The starting design was a nanobody modelled against the CheY-like receiver domain of a Nitrososphaera response regulator, a protein that also has AAA-type ATPase and DNA-binding domains. Its three CDR loops lay across target helices and an adjoining loop.

Target sequence: MRILVAEDESNILLMYKIFLEGEGHDVITSRDGIECVEQYELWNQKNLPFDVVMMDYRMPKMDGRDAAKRILAIHPGQTIVMITAYSKELEGLFSGIEEIQVLQKPFELDSLLELLKSVYERKRSQPTSSLT

Starting nanobody: QVQLVESGGGLVQAGDSLRLACAASGIISSIFSMGWFRQAPGKEREYIARIIVYIDFEYYADSVKGRYTISRDNAKNTAYLQMNSLKPEDTANYYCAAAKLVSFEPKESLFNYWGQGTQVTVSS

A model of the two together, with the target as the first chain:
Amino acid sequence: MRILVAEDESNILLMYKIFLEGEGHDVITSRDGIECVEQYELWNQKNLPFDVVMMDYRMPKMDGRDAAKRILAIHPGQTIVMITAYSKELEGLFSGIEEIQVLQKPFELDSLLELLKSVYERKRSQPTSSLT
Amino acid sequence: QVQLVESGGGLVQAGDSLRLACAASGIISSIFSMGWFRQAPGKEREYIARIIVYIDFEYYADSVKGRYTISRDNAKNTAYLQMNSLKPEDTANYYCAAAKLVSFEPKESLFNYWGQGTQVTVSS
């Protein structure tokens, strides 16, 4: 899959890039919410859209909530994985938004792989009929 | 399932160097980090070093900083602990550990898989 990753800590971002590329994904990185939205728009204009946007909830300049809102305004069906230490807080914020999948820290790398596999299989099987 | 086997322990003299190895086997593709711990007789286990498998990000306890180096060989799924300028107080059982949890904090509670240990004895 084509994956946009937004993470402000450079070691964490590098870890995501190496891991996901090792799993066969194409990875574009960004270091804050503003850069994330800019990369999203740029690659969408190049007709190379992302299958998944992975973002940390807490980022400088623009947090993951605001970045997700902007991306969903551009493409309402965009799959977003929100990575956060506090899923209870986000549960009320993203309730009823099926495109946003929450991954709570700390998580195992296996859980990230399972989430991405489920996203891939959902898109391949029934991308338009899964709205209910 | 992850199995960890330590090797390279033994008896050495103060000032000597020793290299420990920890070979990982089983379902190892999602190991995030590997660490080294030690336990001296009558003392609590000490967290001494950790490496994150995908990047060169290392942690060292102050007691070993500058003397010990953690590393790994991705092709062999093996972590190493190079121990230099050994002192009698470094005498302990040395344990390898592995974690699948994604965290950069050097916390013992993150490690779910443990080796059997290898004895290091440093004589004066």
């Amino acid at each position: 899959m084509r994956i946009l990753v937004a993470e402000d800590e450079s070691n964490i971002l590098l870890m995501y890039k190496i891991f996901l590329e090792g799993e066969g994904h194409d990875v574009i990185t960004s270091r804050d919410g503003i850069e994330c939205v800019e990369q999203y728009e740029l690659w969408n204009q190049k007709n190379l859209p992302f299958d998944v946007v992975m973002m940390d909830y807490r980022m400088p300049k623009m947090d993951g909530r605001d970045a997700a809102k902007r991306i969903l305004a551009i493409h309402p069906g965009q799959t977003i994985v929100m990575i956060t230490a506090y899923s209870k807080e986000l549960e009320g914020l993203f309730s009823g938004i099926e495109e946003i999948q929450v991954l709570q820290k700390p998580f195992e790398l296996d859980s990230l792989l399972e989430l991405l596999k489920s996203v891939y299989e959902r898109k391949r099987s029934q991308p338009t009929s899964s709205l209910t | 399932q992850v199995q960890l086997v330590e090797s390279g322990g033994g008896l050495v003299q103060a000032g000597d160097s020793l290299r420990l190895a920890c070979a990982a086997s089983g379902i190892i593709s999602s190991i995030f980090s590997m660490g080294w711990f030690r336990q001296a007789p009558g003392k609590e286990r000490e967290y001494i070093a950790r490496i994150i498998v995908y990047i060169d990000f290392e942690y060292y306890a102050d007691s070993v900083k500058g003397r010990y180096t953690i590393s790994r060989d991705n092709a062999k799924n093996t972590a190493y602990l190079q121990m230099n300028s050994l002192k009698p107080e470094d005498t302990a059982n040395y344990y390898c550990a592995a974690a699948k949890l994604v965290s950069f904090e050097p916390k013992e509670s993150l490690f779910n898989y443990w080796g059997q240990g290898t004895q290091v004895t440093v004589s004066s």

Residues are numbered sequentially along each chain, without an antibody numbering scheme. All structures and outcomes here were computed predictions, and real binding may differ.

In CDR1, Ser30 rested on target Leu109 and hydrogen-bonded to Asp110, while Phe32 met target Met15 and Leu109. In CDR2, Tyr54 covered a hydrophobic patch of target Met15, Ile18, Phe19 and Leu109, Ile55 lay against target Asn11, Leu14 and Met15, and Phe57 leaned on the same Asn11. In CDR3, Lys100, Leu101 and Val102 ran along the target from Pro106 to Asp110, held by backbone hydrogen bonds and a salt bridge between Lys100 and that aspartate. Binder Phe104 reached target Asn11 and Ile12. Each round of mutation was compared with the parent sequence, the best design up to that point.

Round 1 made Phe57Lys in CDR2, and predicted binding was essentially unchanged, so the parent sequence was kept. The ring had rested against target Asn11, which the lysine only grazed. That contact between an aromatic ring and a polar residue apparently contributed little.

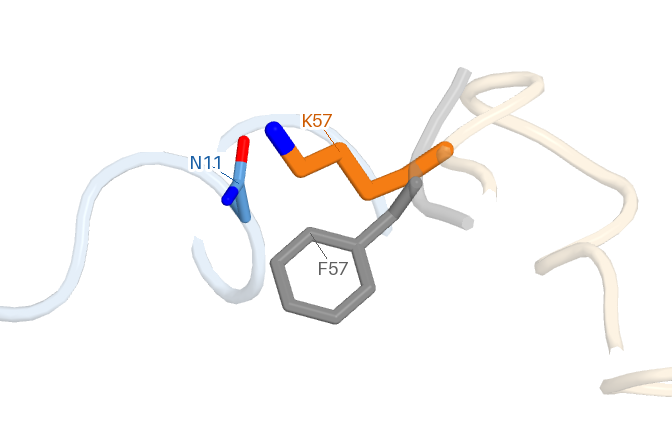
Phe57Lys beside target Asn11, with the old side chain in gray, the new one in orange and the target in blue. These views use one predicted model apiece and draw its polar contacts as dashes; the text goes by what most predictions agree on, which may be fewer bonds.

Round 2 introduced Leu101Asp in CDR3, which came out behind in the prediction and was dropped. Leucine had fitted against the target loop at Pro106, Phe107 and Glu108. Aspartate gave up that packing and placed a negative charge near Glu108, so lost hydrophobic contact and charge repulsion probably both counted against it.

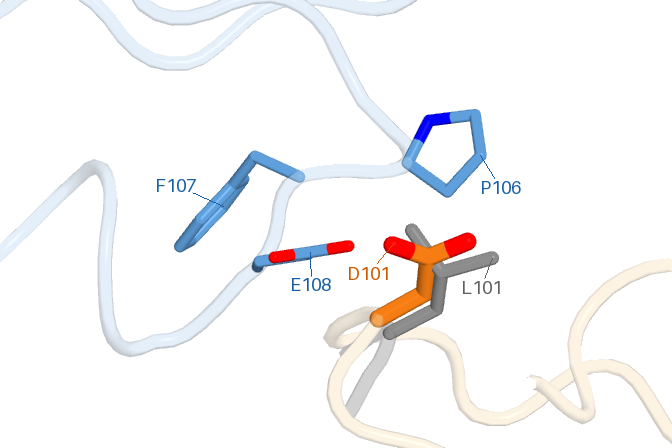
Leu101Asp with target Pro106, Phe107 and Glu108.

Round 3 paired Lys100Arg with Phe104Ala in CDR3, and predicted binding was greatly reduced. The nanobody could no longer be placed reliably on the target, leaving no new contacts to interpret. Arginine kept the charge that had paired with target Asp110 but changed its shape, while alanine removed the ring that had covered target Asn11 and Ile12. Either or both could have been responsible, and neither was kept.

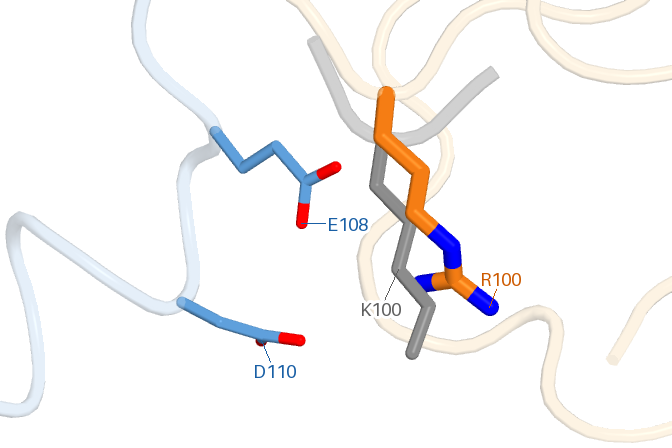
Lys100Arg with target Glu108 and Asp110.

In round 4, Ser30His in CDR1 improved predicted binding. Histidine preserved the serine's contact with target Leu109 and its hydrogen bond to Asp110, and it also reached target Phe19 and hydrogen-bonded to Glu23. An imidazole ring offers both a flat face and polar nitrogens, which plausibly suited a spot where hydrophobic and acidic residues meet. Elsewhere, binder Phe104 gained contact with target Met15, binder Phe32 left target Leu109, and binder Lys100 lost its salt bridge and backbone hydrogen bond. Despite those losses, this variant became the parent sequence.

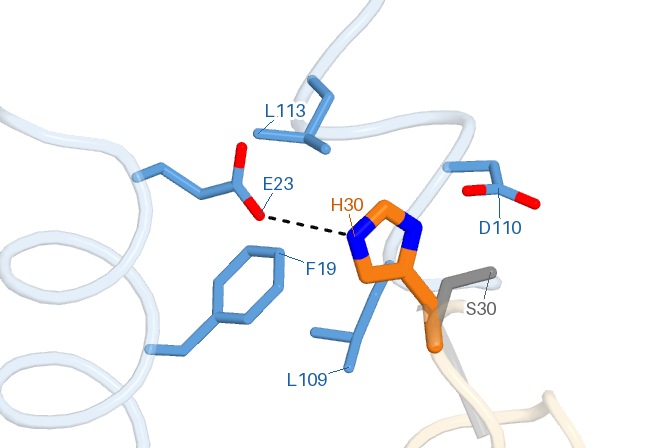
Ser30His among target Phe19, Glu23, Leu109, Asp110 and Leu113.

Round 5 combined Tyr54His in CDR2 with Phe104Asn in CDR3, and the pair came out behind in the prediction. Tyr54 in the parent sequence touched target Phe19 and Leu109, but histidine held only Phe19. Asn104 stayed on target Ile12 and hydrogen-bonded to Glu9, while losing the ring's contacts with Asn11 and Met15. Other contacts appeared, including a hydrogen bond from binder Tyr59 to target Asn11, yet they seemingly did not make up for the lost nonpolar surface. The cost could not be assigned to one mutation, and both were discarded.

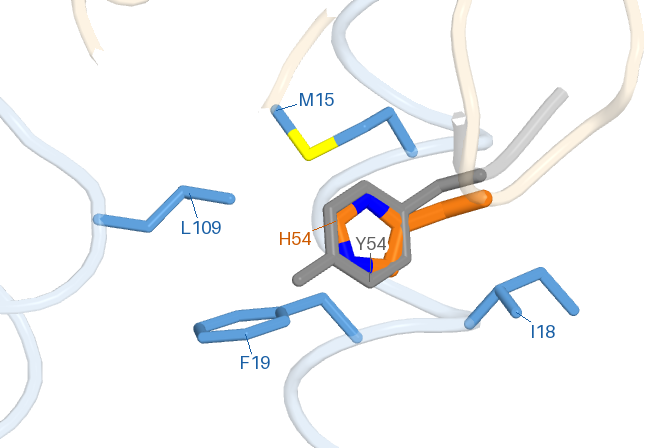
Tyr54His facing target Met15, Ile18, Phe19 and Leu109.

Round 6 brought Phe32Leu in CDR1 together with Ile55Leu in CDR2. Predicted binding was sharply reduced, and the parent sequence stood. The contacts did not explain this: Leu32 still met target Met15, and Leu55 still met target Asn11, Leu14 and Met15. Side chains can touch the same neighbors while filling space differently, so shape may have mattered at one position or both.

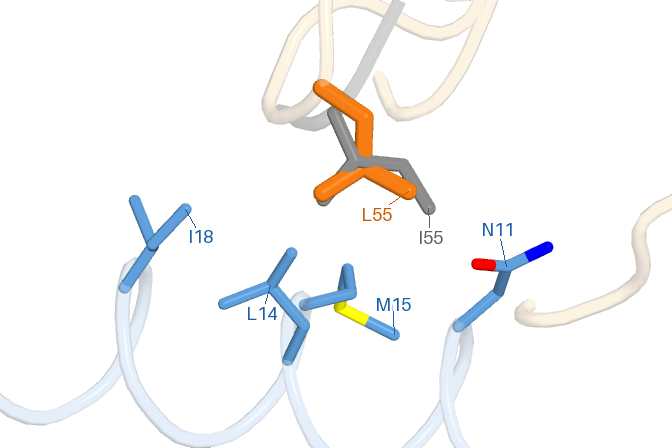
Ile55Leu against target Asn11, Leu14, Met15 and Ile18.

In round 7, Tyr54Leu in CDR2 and Val102Ile in CDR3 together reduced predicted binding and were set aside. Both new side chains kept their old partners and added target Met15. Ile102 also touched target Glu108 and preserved the backbone hydrogen bond to Phe107. Binder Tyr59 gained a hydrogen bond to target Asn11, but binder Ile55 lost contact with that residue and binder Phe104 lost target Met15. New contacts around the methionine may therefore have come at the expense of neighboring ones.

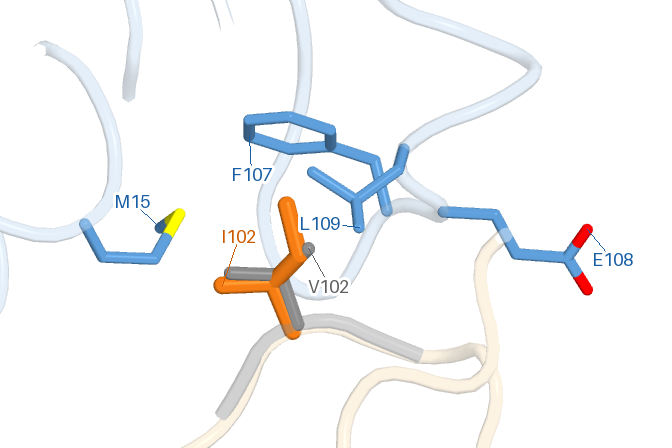
Val102Ile with target Met15, Phe107, Glu108 and Leu109.

Round 8 repeated Phe57Lys, now with Asn112Gly in CDR3, and the variant came out ahead in the prediction. Both mutations entered the parent sequence. The contacts offered no clear reason: Lys57 again only brushed target Asn11, binder position 112 made no lasting contact before or after, and binder Phe104 lost target Met15. Glycine may have allowed CDR3 a more favorable backbone shape. However, it was not tested alone, and the neutral result for Phe57Lys predated His30, so the gain belonged to the pair.

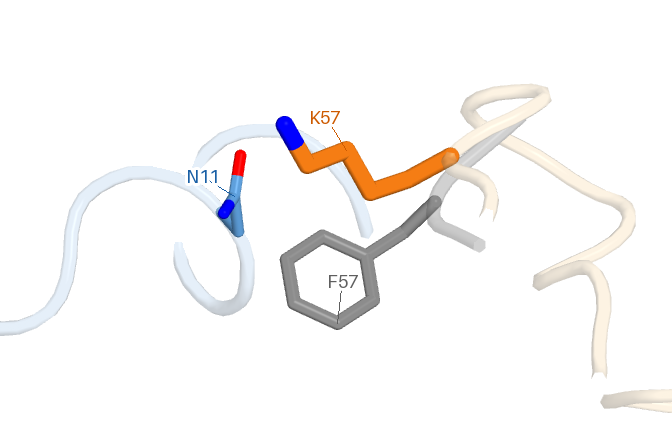
Phe57Lys next to target Asn11.

Round 9 tested Ile31Leu in CDR1, which left predicted binding about the same and was not adopted. Neither side chain engaged the target consistently, which probably explained the tolerance. A new contact between binder Tyr54 and target Ile18 brought no evident benefit.

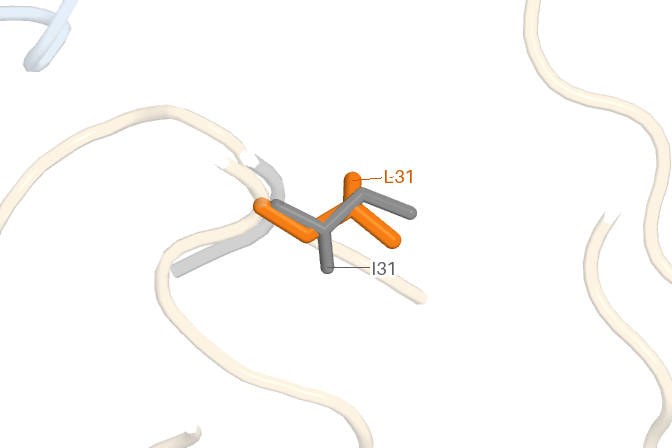
Ile31Leu, with no target residue near enough to be drawn.

With Tyr54Phe in round 10, the design fell behind in the prediction, and tyrosine was retained in CDR2. Phenylalanine still lay against target Phe19 and Leu109 and even added Ile18, so the contacts did not account for the loss. The missing hydroxyl had shown no hydrogen bond to the target, although it might have helped orient the ring or suited a partly exposed position.

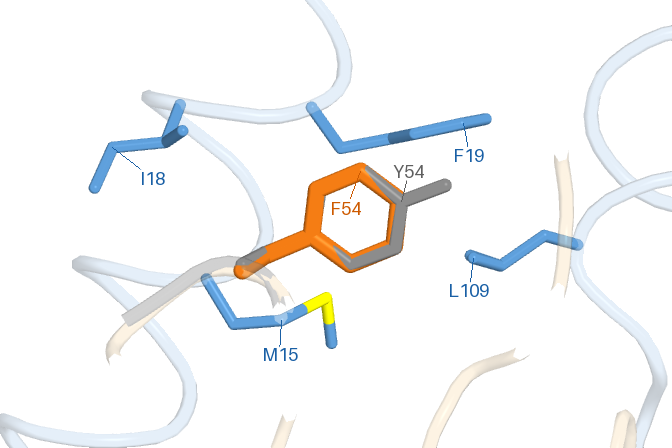
Tyr54Phe over target Met15, Ile18, Phe19 and Leu109.

Round 11 reversed a charge in CDR3 with Lys100Glu. The variant came out far behind in the prediction and was rejected. Lysine had lain alongside target Glu108, with Asp110 nearby, whereas the glutamate variant yielded no dependable bound arrangement. Repulsion from these acidic residues was a likely cause, since charges can act on each other without forming a salt bridge.

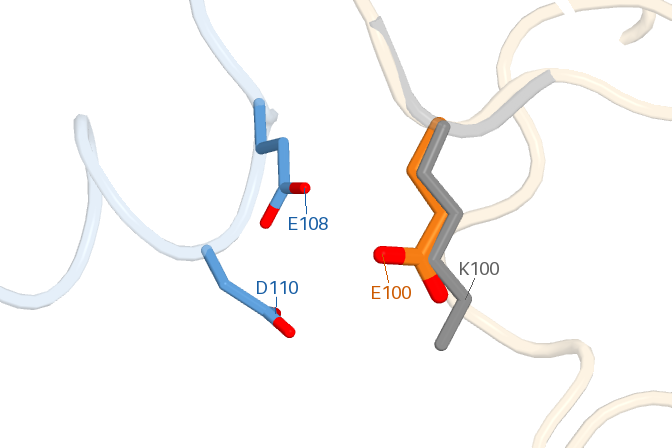
Lys100Glu near target Glu108 and Asp110.

In round 12, Tyr59Lys in CDR2 finished roughly level in the prediction, and the parent sequence stayed in place. Tyrosine had only skimmed target Asn11, and lysine found no steady partner, while binder Tyr54 picked up target Ile18. Position 59 appeared to be peripheral in this design.

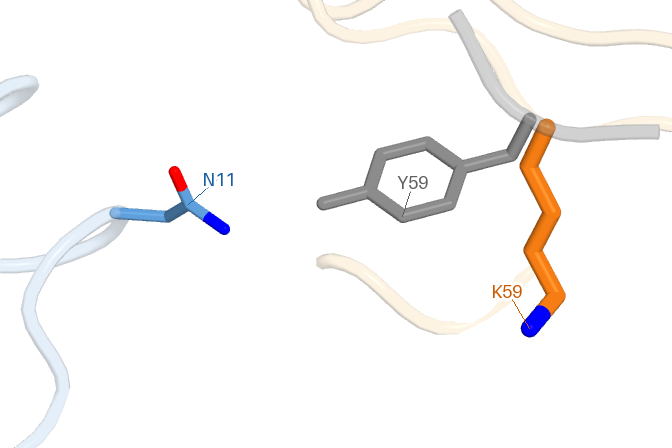
Tyr59Lys near target Asn11.

Round 13 placed Tyr54Arg in CDR2, and predicted binding was reduced. Arginine kept contact with target Phe19 but not Leu109, and binder His30 lost its hold on that leucine too. A flexible, charged side chain was probably a poor match for the hydrophobic patch. Since histidine, leucine and phenylalanine had also appeared in losing variants, hydrophobicity alone seemed insufficient to explain the preference, and Tyr54 remained.

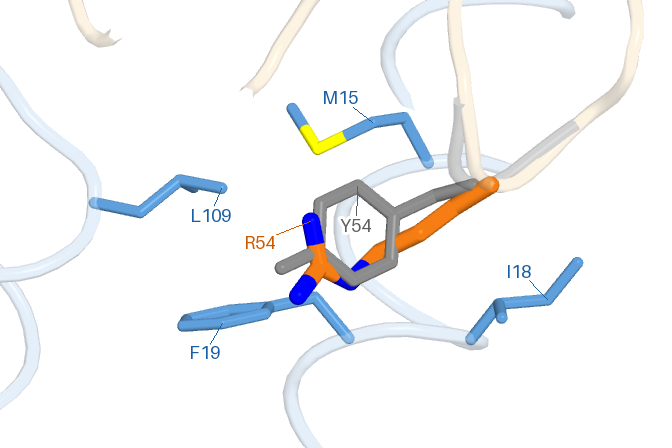
Tyr54Arg with target Met15, Ile18, Phe19 and Leu109.

Round 14 restored two starting residues through His30Ser and Lys57Phe, and predicted binding fell steeply. Serine kept target Leu109 and the hydrogen bond to Asp110, but lost Phe19 and the hydrogen bond to Glu23. Phe57 settled back on target Asn11, binder Tyr54 regained target Met15 and Ile18, and binder Lys100 recovered its backbone hydrogen bond to target Leu109. Rounds 1 and 4 suggested that removing histidine was the larger cost, though this round did not separate the two. His30 and Lys57 were kept.

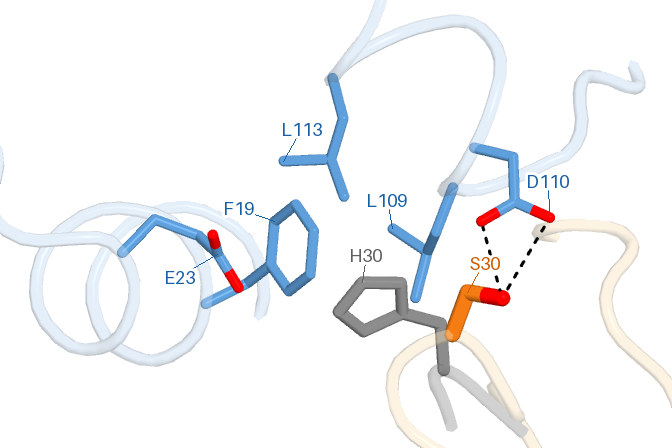
His30Ser among target Phe19, Glu23, Leu109, Asp110 and Leu113.

Round 15 made Phe104Leu in CDR3, which came out ahead in the prediction and was carried forward. Leucine stayed on target Ile12 and released Asn11. Around it, binder Phe32 gained target Ile12, binder Tyr54 gained target Met15, and binder Lys57 closed against target Asn11. A smaller side chain that was still hydrophobic may have let the neighboring loops sit more snugly on the helix.

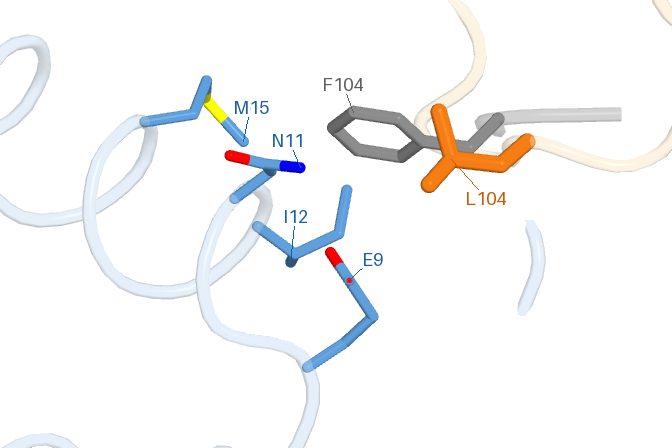
Phe104Leu with target Glu9, Asn11, Ile12 and Met15.

In round 16, Phe32Trp in CDR1 greatly reduced predicted binding and was not kept. Tryptophan touched target Ile12 and Met15, as phenylalanine had. However, binder Lys57 lost target Asn11, and the backbone hydrogen bond between binder Lys100 and target Leu109, present again in the parent sequence, disappeared. The larger ring may have acted as a wedge, loosening other parts of the interface.

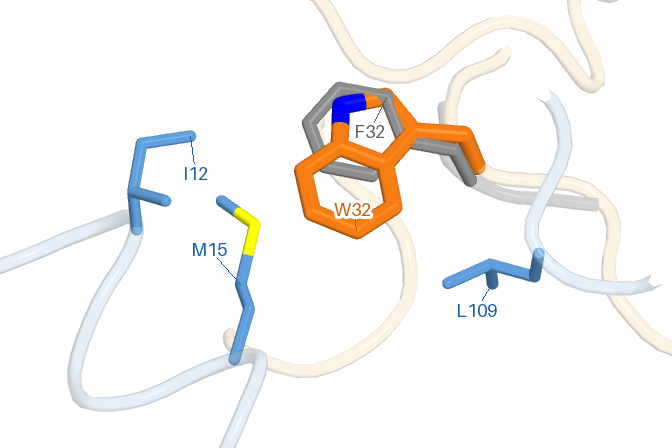
Phe32Trp against target Ile12, Met15 and Leu109.

The best design overall was the one from round 15, carrying Ser30His, Phe57Lys, Phe104Leu and Asn112Gly. It came out far ahead of the starting nanobody in the prediction, and its interface was modelled with confidence.

Final nanobody: QVQLVESGGGLVQAGDSLRLACAASGIISHIFSMGWFRQAPGKEREYIARIIVYIDKEYYADSVKGRYTISRDNAKNTAYLQMNSLKPEDTANYYCAAAKLVSLEPKESLFGYWGQGTQVTVSS

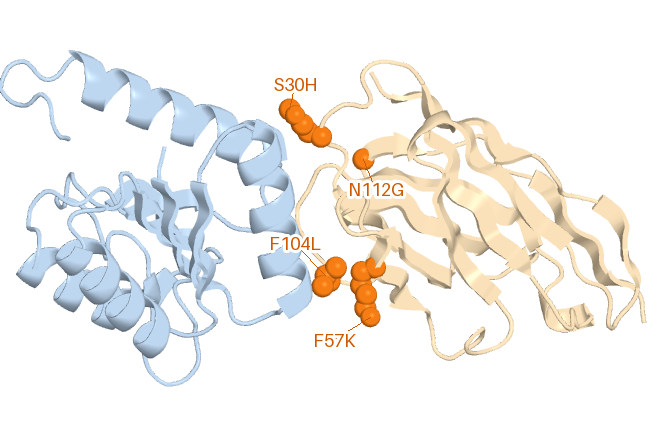
The whole final complex, with the target in pale blue, the binder in pale orange and the side chains that differ from the start as orange spheres.

Taken together, the predictions favored a binder that covered target Ile12, Met15, Phe19 and Leu109 with closely fitting, largely hydrophobic side chains: Phe32, Tyr54, Ile55, Val102 and Leu104, supported by Ile52. Along the target loop, they favored nonpolar Leu101, flanked by backbone hydrogen bonds from binder Lys100 to target Leu109 and from binder Val102 to target Phe107. At the acidic border, they favored histidine at binder position 30, bridging target Glu23 and Asp110, and lysine at binder position 100, beside target Glu108. Binder positions 31, 57 and 59 tolerated the single mutations tried, and Lys57 with Gly112 was favored as a pair.

The predictions disfavored negative charge at binder positions 100 and 101, tryptophan at 32 and replacement of Tyr54, even by phenylalanine. Leucine at 32 or 55, arginine at 100, isoleucine at 102 and alanine or asparagine at 104 also warranted caution, although each was seen only alongside another mutation.